Student: The target is an ArsR-type helix-turn-helix protein from Chloroflexota: MIDKCDISSVDEQTAGRVASLFESLSDPTRVRIISALVAGEVNVGDLVQAMGLSKSAISHQLRGLRDKRVIRARKKGRKVFISLDDEHISELFKRGLDHVCHE

The starting nanobody, numbered sequentially along its chain, is: ELQLVESGGGLVQAGGSLTVSCAASGFIFGIDAMGWSRQAPGKERELVAYINSNGNLNYEDTVKGRFTISRDNAKNTLYLQMNSLKPEDTAMYYCARTVIGIGLKTYWGQGTQVTVSG

Where do they meet?

Tutor: Mostly on target helices. The nanobody's CDR3 lays I100, I102 and L104 against a largely nonpolar surface and hydrogen-bonds through its backbone to target S35 and A36. CDR1 and CDR2 sit around target Q49 and G52. Every structure and binding effect here comes from computation, not experiment.

Student: What does L57A+N58Y do in CDR2?

Tutor: Predicted affinity rises, and this becomes the working design. Neither position had a steady contact, but Y58 now rests on target L53 and S54, plausibly because its ring reaches farther. Framework contacts with target K79 and Q49 also appear.

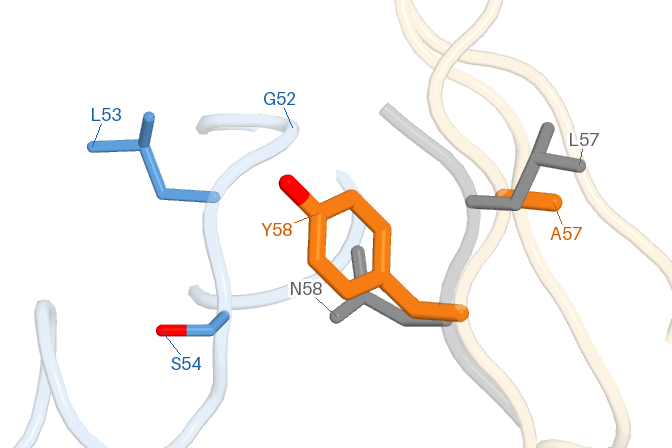
L57A+N58Y near target G52, L53 and S54, with the old binder overlaid on the new pose, old side chains gray, new ones orange and target residues blue. Here and below, any dashes link polar atoms that lie close in one sampled model; the text goes by what most predictions agree on, which may be fewer bonds.

Student: And M34R+I102K?

Tutor: That mutant ranks far lower, with no reliable pose. M34 only grazed target Q49, while I102 lay against target V38 and F93. Lysine's charge probably suits that greasy patch poorly, though M34R could also disturb the fold.

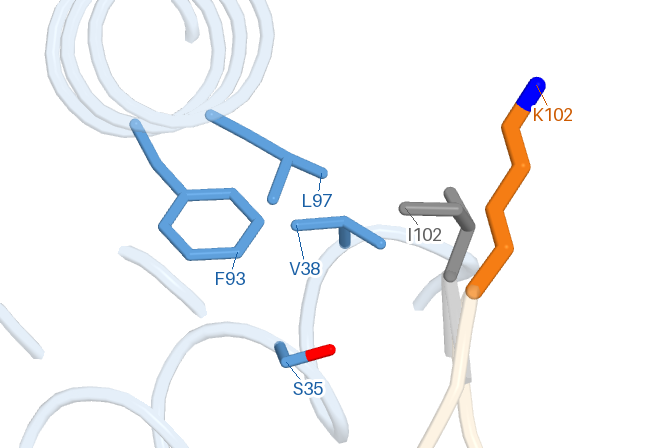
I102K beside target V38, F93 and L97.

Student: How about A96I+L104I?

Tutor: It is expected to reduce affinity. I96 touches target Q49 but loses alanine's backbone hydrogen bond to it. I104 keeps nonpolar contacts but loses leucine's backbone bond with target A36. Links to target K79 and K55 also disappear.

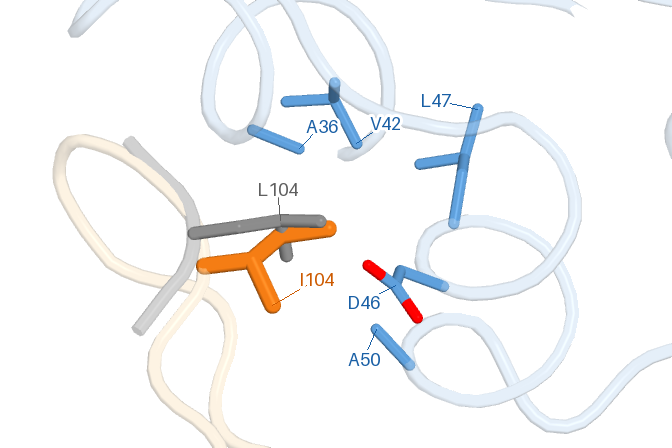
L104I among target A36, V42, L47 and A50.

Student: What happens with N52H+G103W?

Tutor: Predicted affinity falls sharply, and the placement becomes uncertain. N52 bonded to the backbone of target G52, and G103 to that of target S35. Larger rings may crowd either close approach.

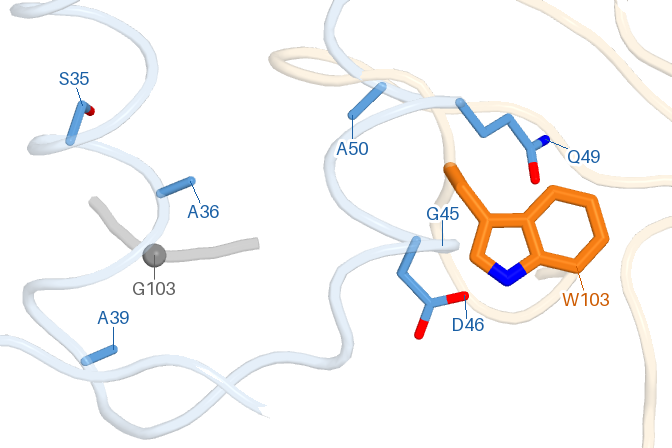
G103W overlaid on the earlier pose, near target S35, A36 and A39.

Student: And N54E+K105R+T106I?

Tutor: This is computed to be favorable, so all three join the working design. Positions 54 and 105 have no steady contact just before or after. I106 gains one with target D46, and L104 now reaches target A50. The added packing may explain the gain, though no edit is isolated.

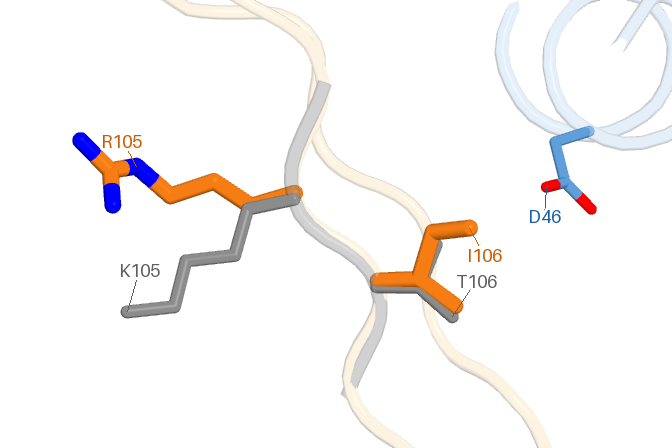
K105R+T106I with target D46.

Student: What about N52Q+I106Y?

Tutor: It is predicted to bind much worse. Q52 keeps the bond to target G52, and Y106 adds one to target D46, but Y58 leaves target L53 and L104 leaves target A50. The larger side chains may displace their neighbors, outweighing an extra hydrogen bond.

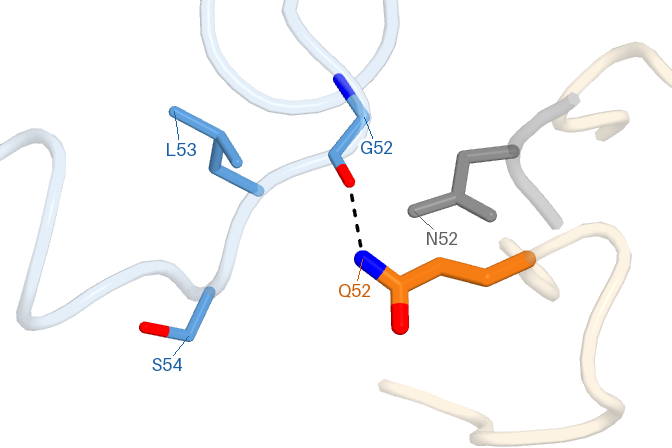
N52Q beside target G52, L53 and S54.

Student: How does Y50I+G103L fare?

Tutor: It ranks far lower and has no dependable pose. Y50 covered target V48, Q49 and G52 and bonded to the backbone of target L53, which isoleucine's side chain cannot do. Leucine also adds bulk where G103 met target S35.

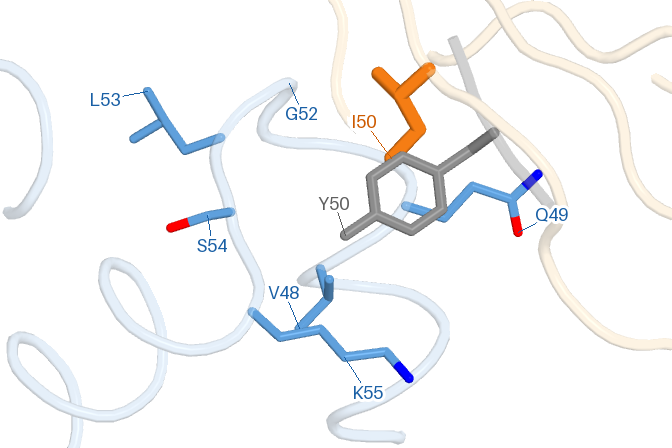
Y50I near target V48, Q49, G52 and L53.

Student: And A33T+T98S?

Tutor: This pair is expected to enhance affinity and enters the working design. T33 settles against target G52, which alanine only brushed. S98 retains contact with target A50 and gains a hydrogen bond to target Q49, perhaps because serine positions its hydroxyl more freely. Binder R45 loses its bond to target K79.

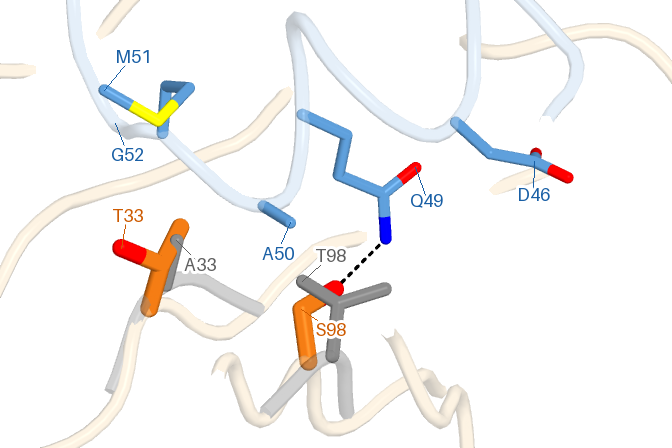
A33T+T98S around target Q49, A50 and G52.

Student: What does S98N+I100L do?

Tutor: Predicted affinity drops steeply, leaving no trustworthy pose. S98 bonded to target Q49, and I100 nestled among target R32, S35, A36, A50 and M51. Both edits roughly preserve polarity, so shape seems to matter at one or both positions.

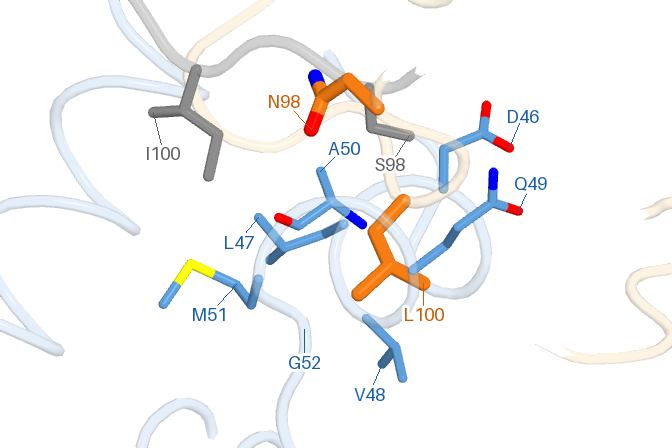
S98N+I100L overlaid on the earlier pose, near target Q49, A50 and M51.

Student: And Y58W+S98G+I100D?

Tutor: It is computed to be strongly unfavorable, and no clear pose emerges. It enlarges the ring on target L53, removes the hydroxyl at target Q49 and puts a charge in I100's mostly nonpolar niche. Any of these could hurt.

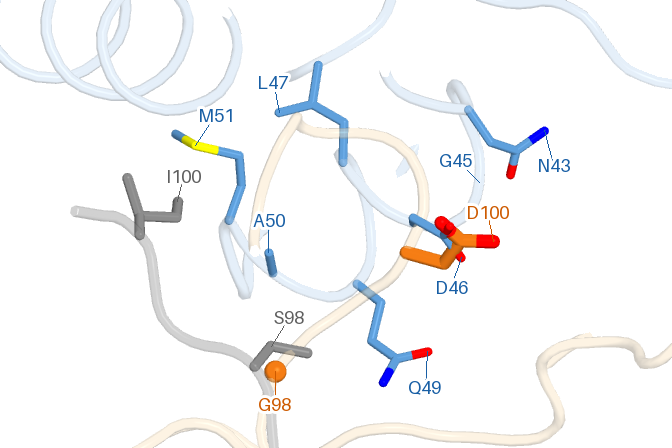
S98G+I100D overlaid on the earlier pose, near target D46, Q49 and A50.

Student: What about Y50T+G101Q?

Tutor: The mutant ranks lower. Q101 preserves glycine's backbone bond to target S35. T50 still touches target Q49 but loses target G52 and L53, and S98 loses its hydrogen bond. Threonine is probably too short to replace tyrosine.

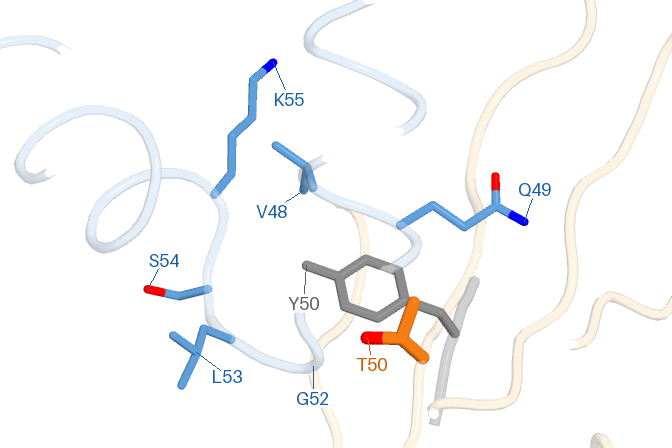
Y50T near target Q49, G52 and L53.

Student: And N52R+Y58N+I100T?

Tutor: Much worse binding is predicted, with the pose unresolved. The edits alter CDR2's contacts with target G52, L53 and S54, while threonine offers less nonpolar surface than I100 gave target A36 and M51. Their effects cannot be separated.

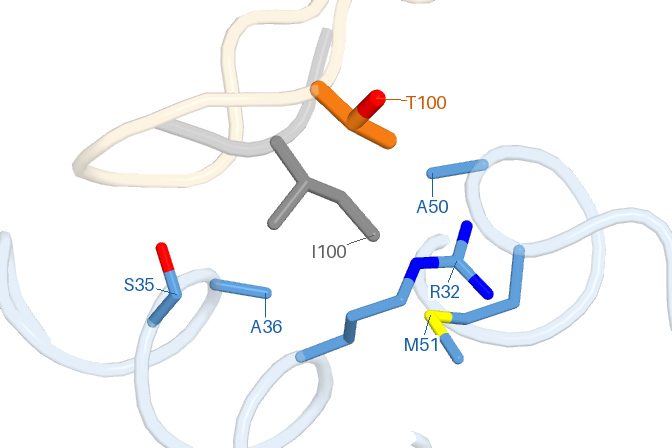
I100T among target R32, A36, A50 and M51.

Student: How about S98G+G103L?

Tutor: It is expected to reduce affinity greatly, and the complex cannot be modelled reliably. Glycine lacks the hydroxyl that bonded to target Q49, and leucine may obstruct the backbone pairing with target S35.

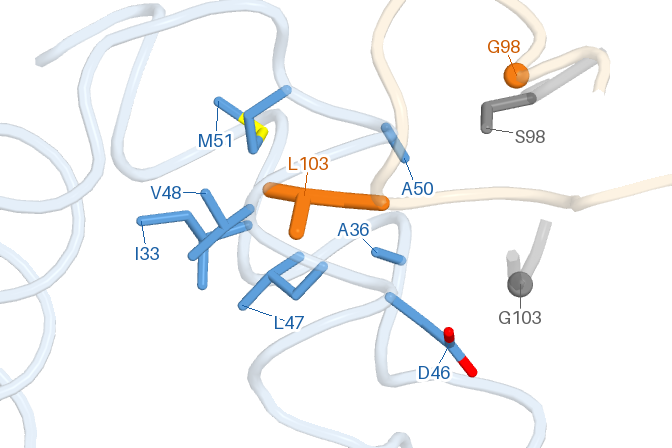
S98G+G103L overlaid on the earlier pose, near target A36, D46 and A50.

Student: What happens with G103R+L104I?

Tutor: Predicted affinity falls. The backbone bonds from these positions to target S35 and A36 vanish. R103 and I102 engage target A39 instead, while I100 loses target R32 and S35, suggesting that the loop slips.

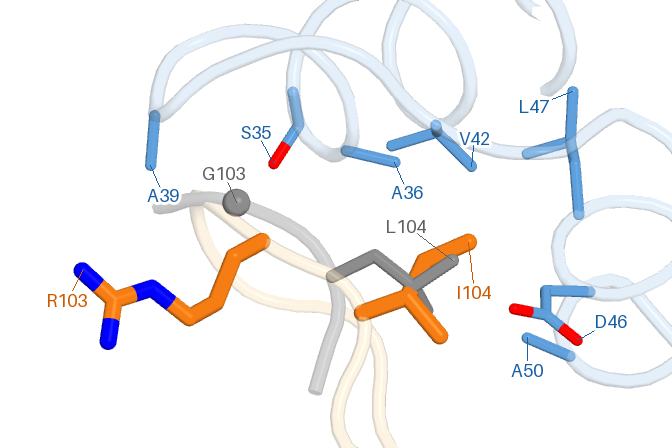
G103R+L104I beside target S35, A36, A39 and V42.

Student: And Y58H+I102V+I106T?

Tutor: That is computed to be unfavorable. H58 keeps tyrosine's partners and adds a bond to target G52, but V102 no longer reaches target F93, and T106 lets go of target D46. Lost packing apparently outweighs the new bond.

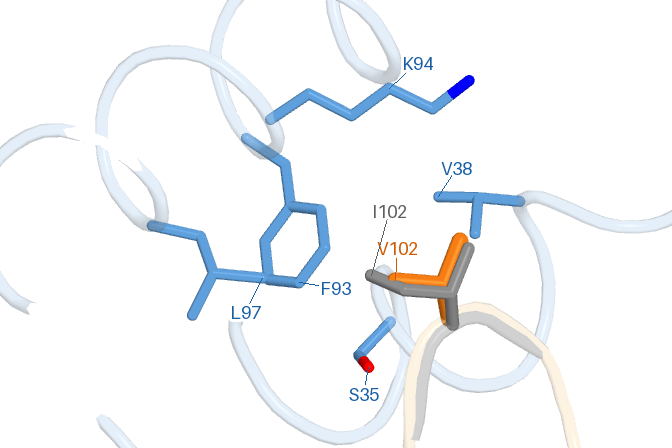
I102V near target V38 and F93.

Student: What does Y50H+I100Y+G101E do?

Tutor: It ranks far lower, without a credible pose. Histidine may not reach target L53 as Y50 did, tyrosine may overfill I100's niche, and glutamate adds charge where G101 bonded to target S35.

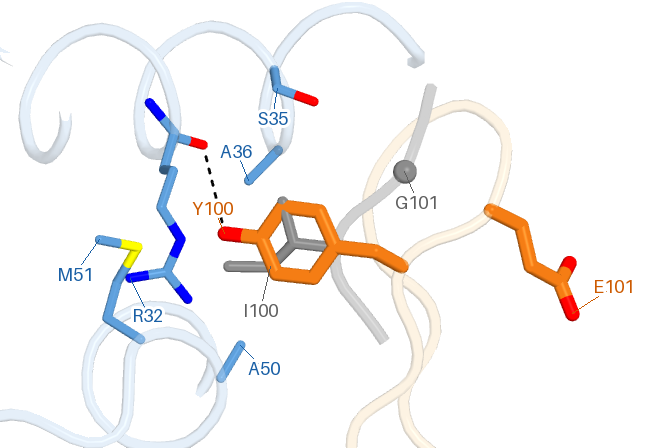
I100Y+G101E near target R32, S35 and M51.

Student: And Y58N+I106T?

Tutor: Restoring these starting residues is expected to reduce affinity. N58 only skims target L53 and S54, where the ring rested, and T106 loses target D46. This supports the pair's value without dividing the credit.

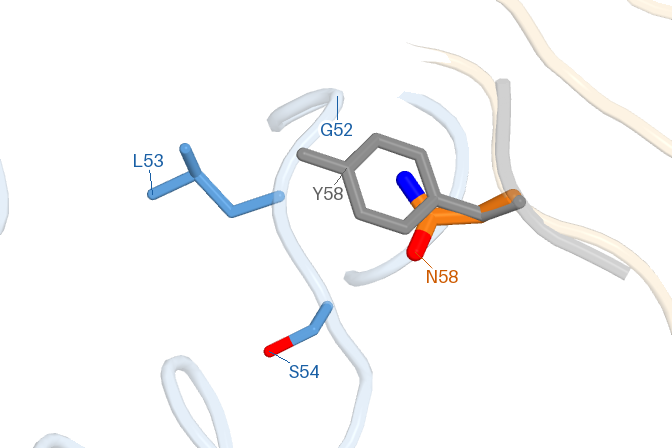
Y58N beside target G52, L53 and S54.

Student: How does Y58H+G103I fare?

Tutor: It is predicted to bind far worse. H58 again adds a bond to target G52, but I103 trades the backbone bond with target S35 for contact with target A39. S98 loses its bond, I100 loses target S35 and I102 loses target F93, so a displaced CDR3 is the likelier cause.

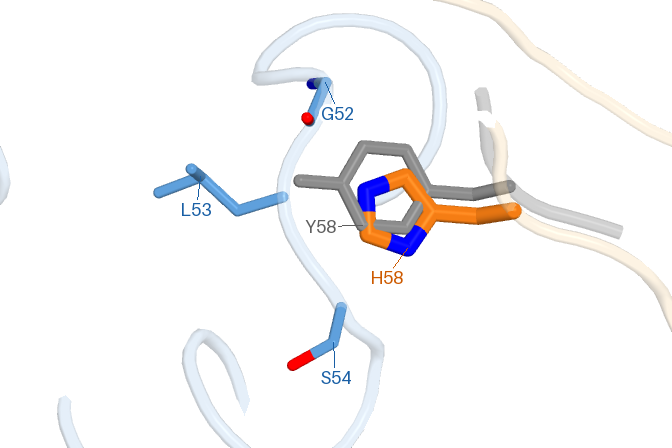
Y58H beside target G52, L53 and S54.

Student: Which design is best overall?

Tutor: The working design carrying A33T+N54E+L57A+N58Y+T98S+K105R+T106I. It ranks far higher than the start, and its interface is predicted with moderate confidence: ELQLVESGGGLVQAGGSLTVSCAASGFIFGIDTMGWSRQAPGKERELVAYINSEGNAYYEDTVKGRFTISRDNAKNTLYLQMNSLKPEDTAMYYCARSVIGIGLRIYWGQGTQVTVSG

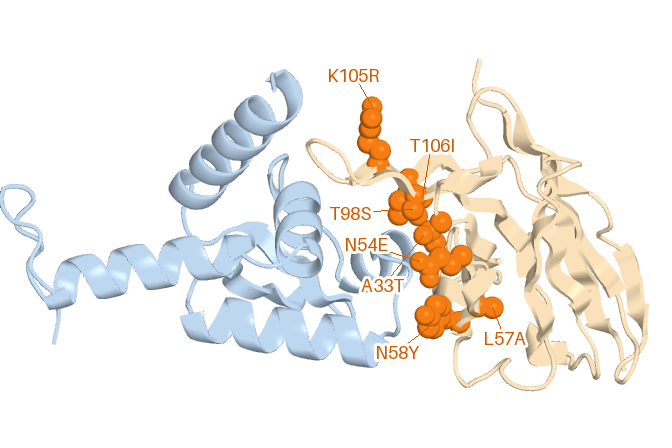
The final complex, with the target pale blue, the binder pale orange and side chains differing from the start as orange spheres.

Student: What does this target want from a binder?

Tutor: The edits come in groups, so individual preferences are inferences. In CDR3, the predictions favor well-fitted aliphatic side chains: I100 against target A36, A50 and M51, I102 against target V38 and F93, L104 against target A36 and V42, and I106 beside target D46. They also favor a small hydroxyl at 98 for target Q49, and the G103 and L104 backbones paired with target S35 and A36.

Around target G52, L53 and S54, they favor tyrosines at binder 50 and 58, a short amide at 52 and a compact threonine at 33. They argue against bulk at 103, replacing I100, isoleucine at 104, a shorter or charged residue at 102, and gaining a hydrogen bond at the expense of existing packing.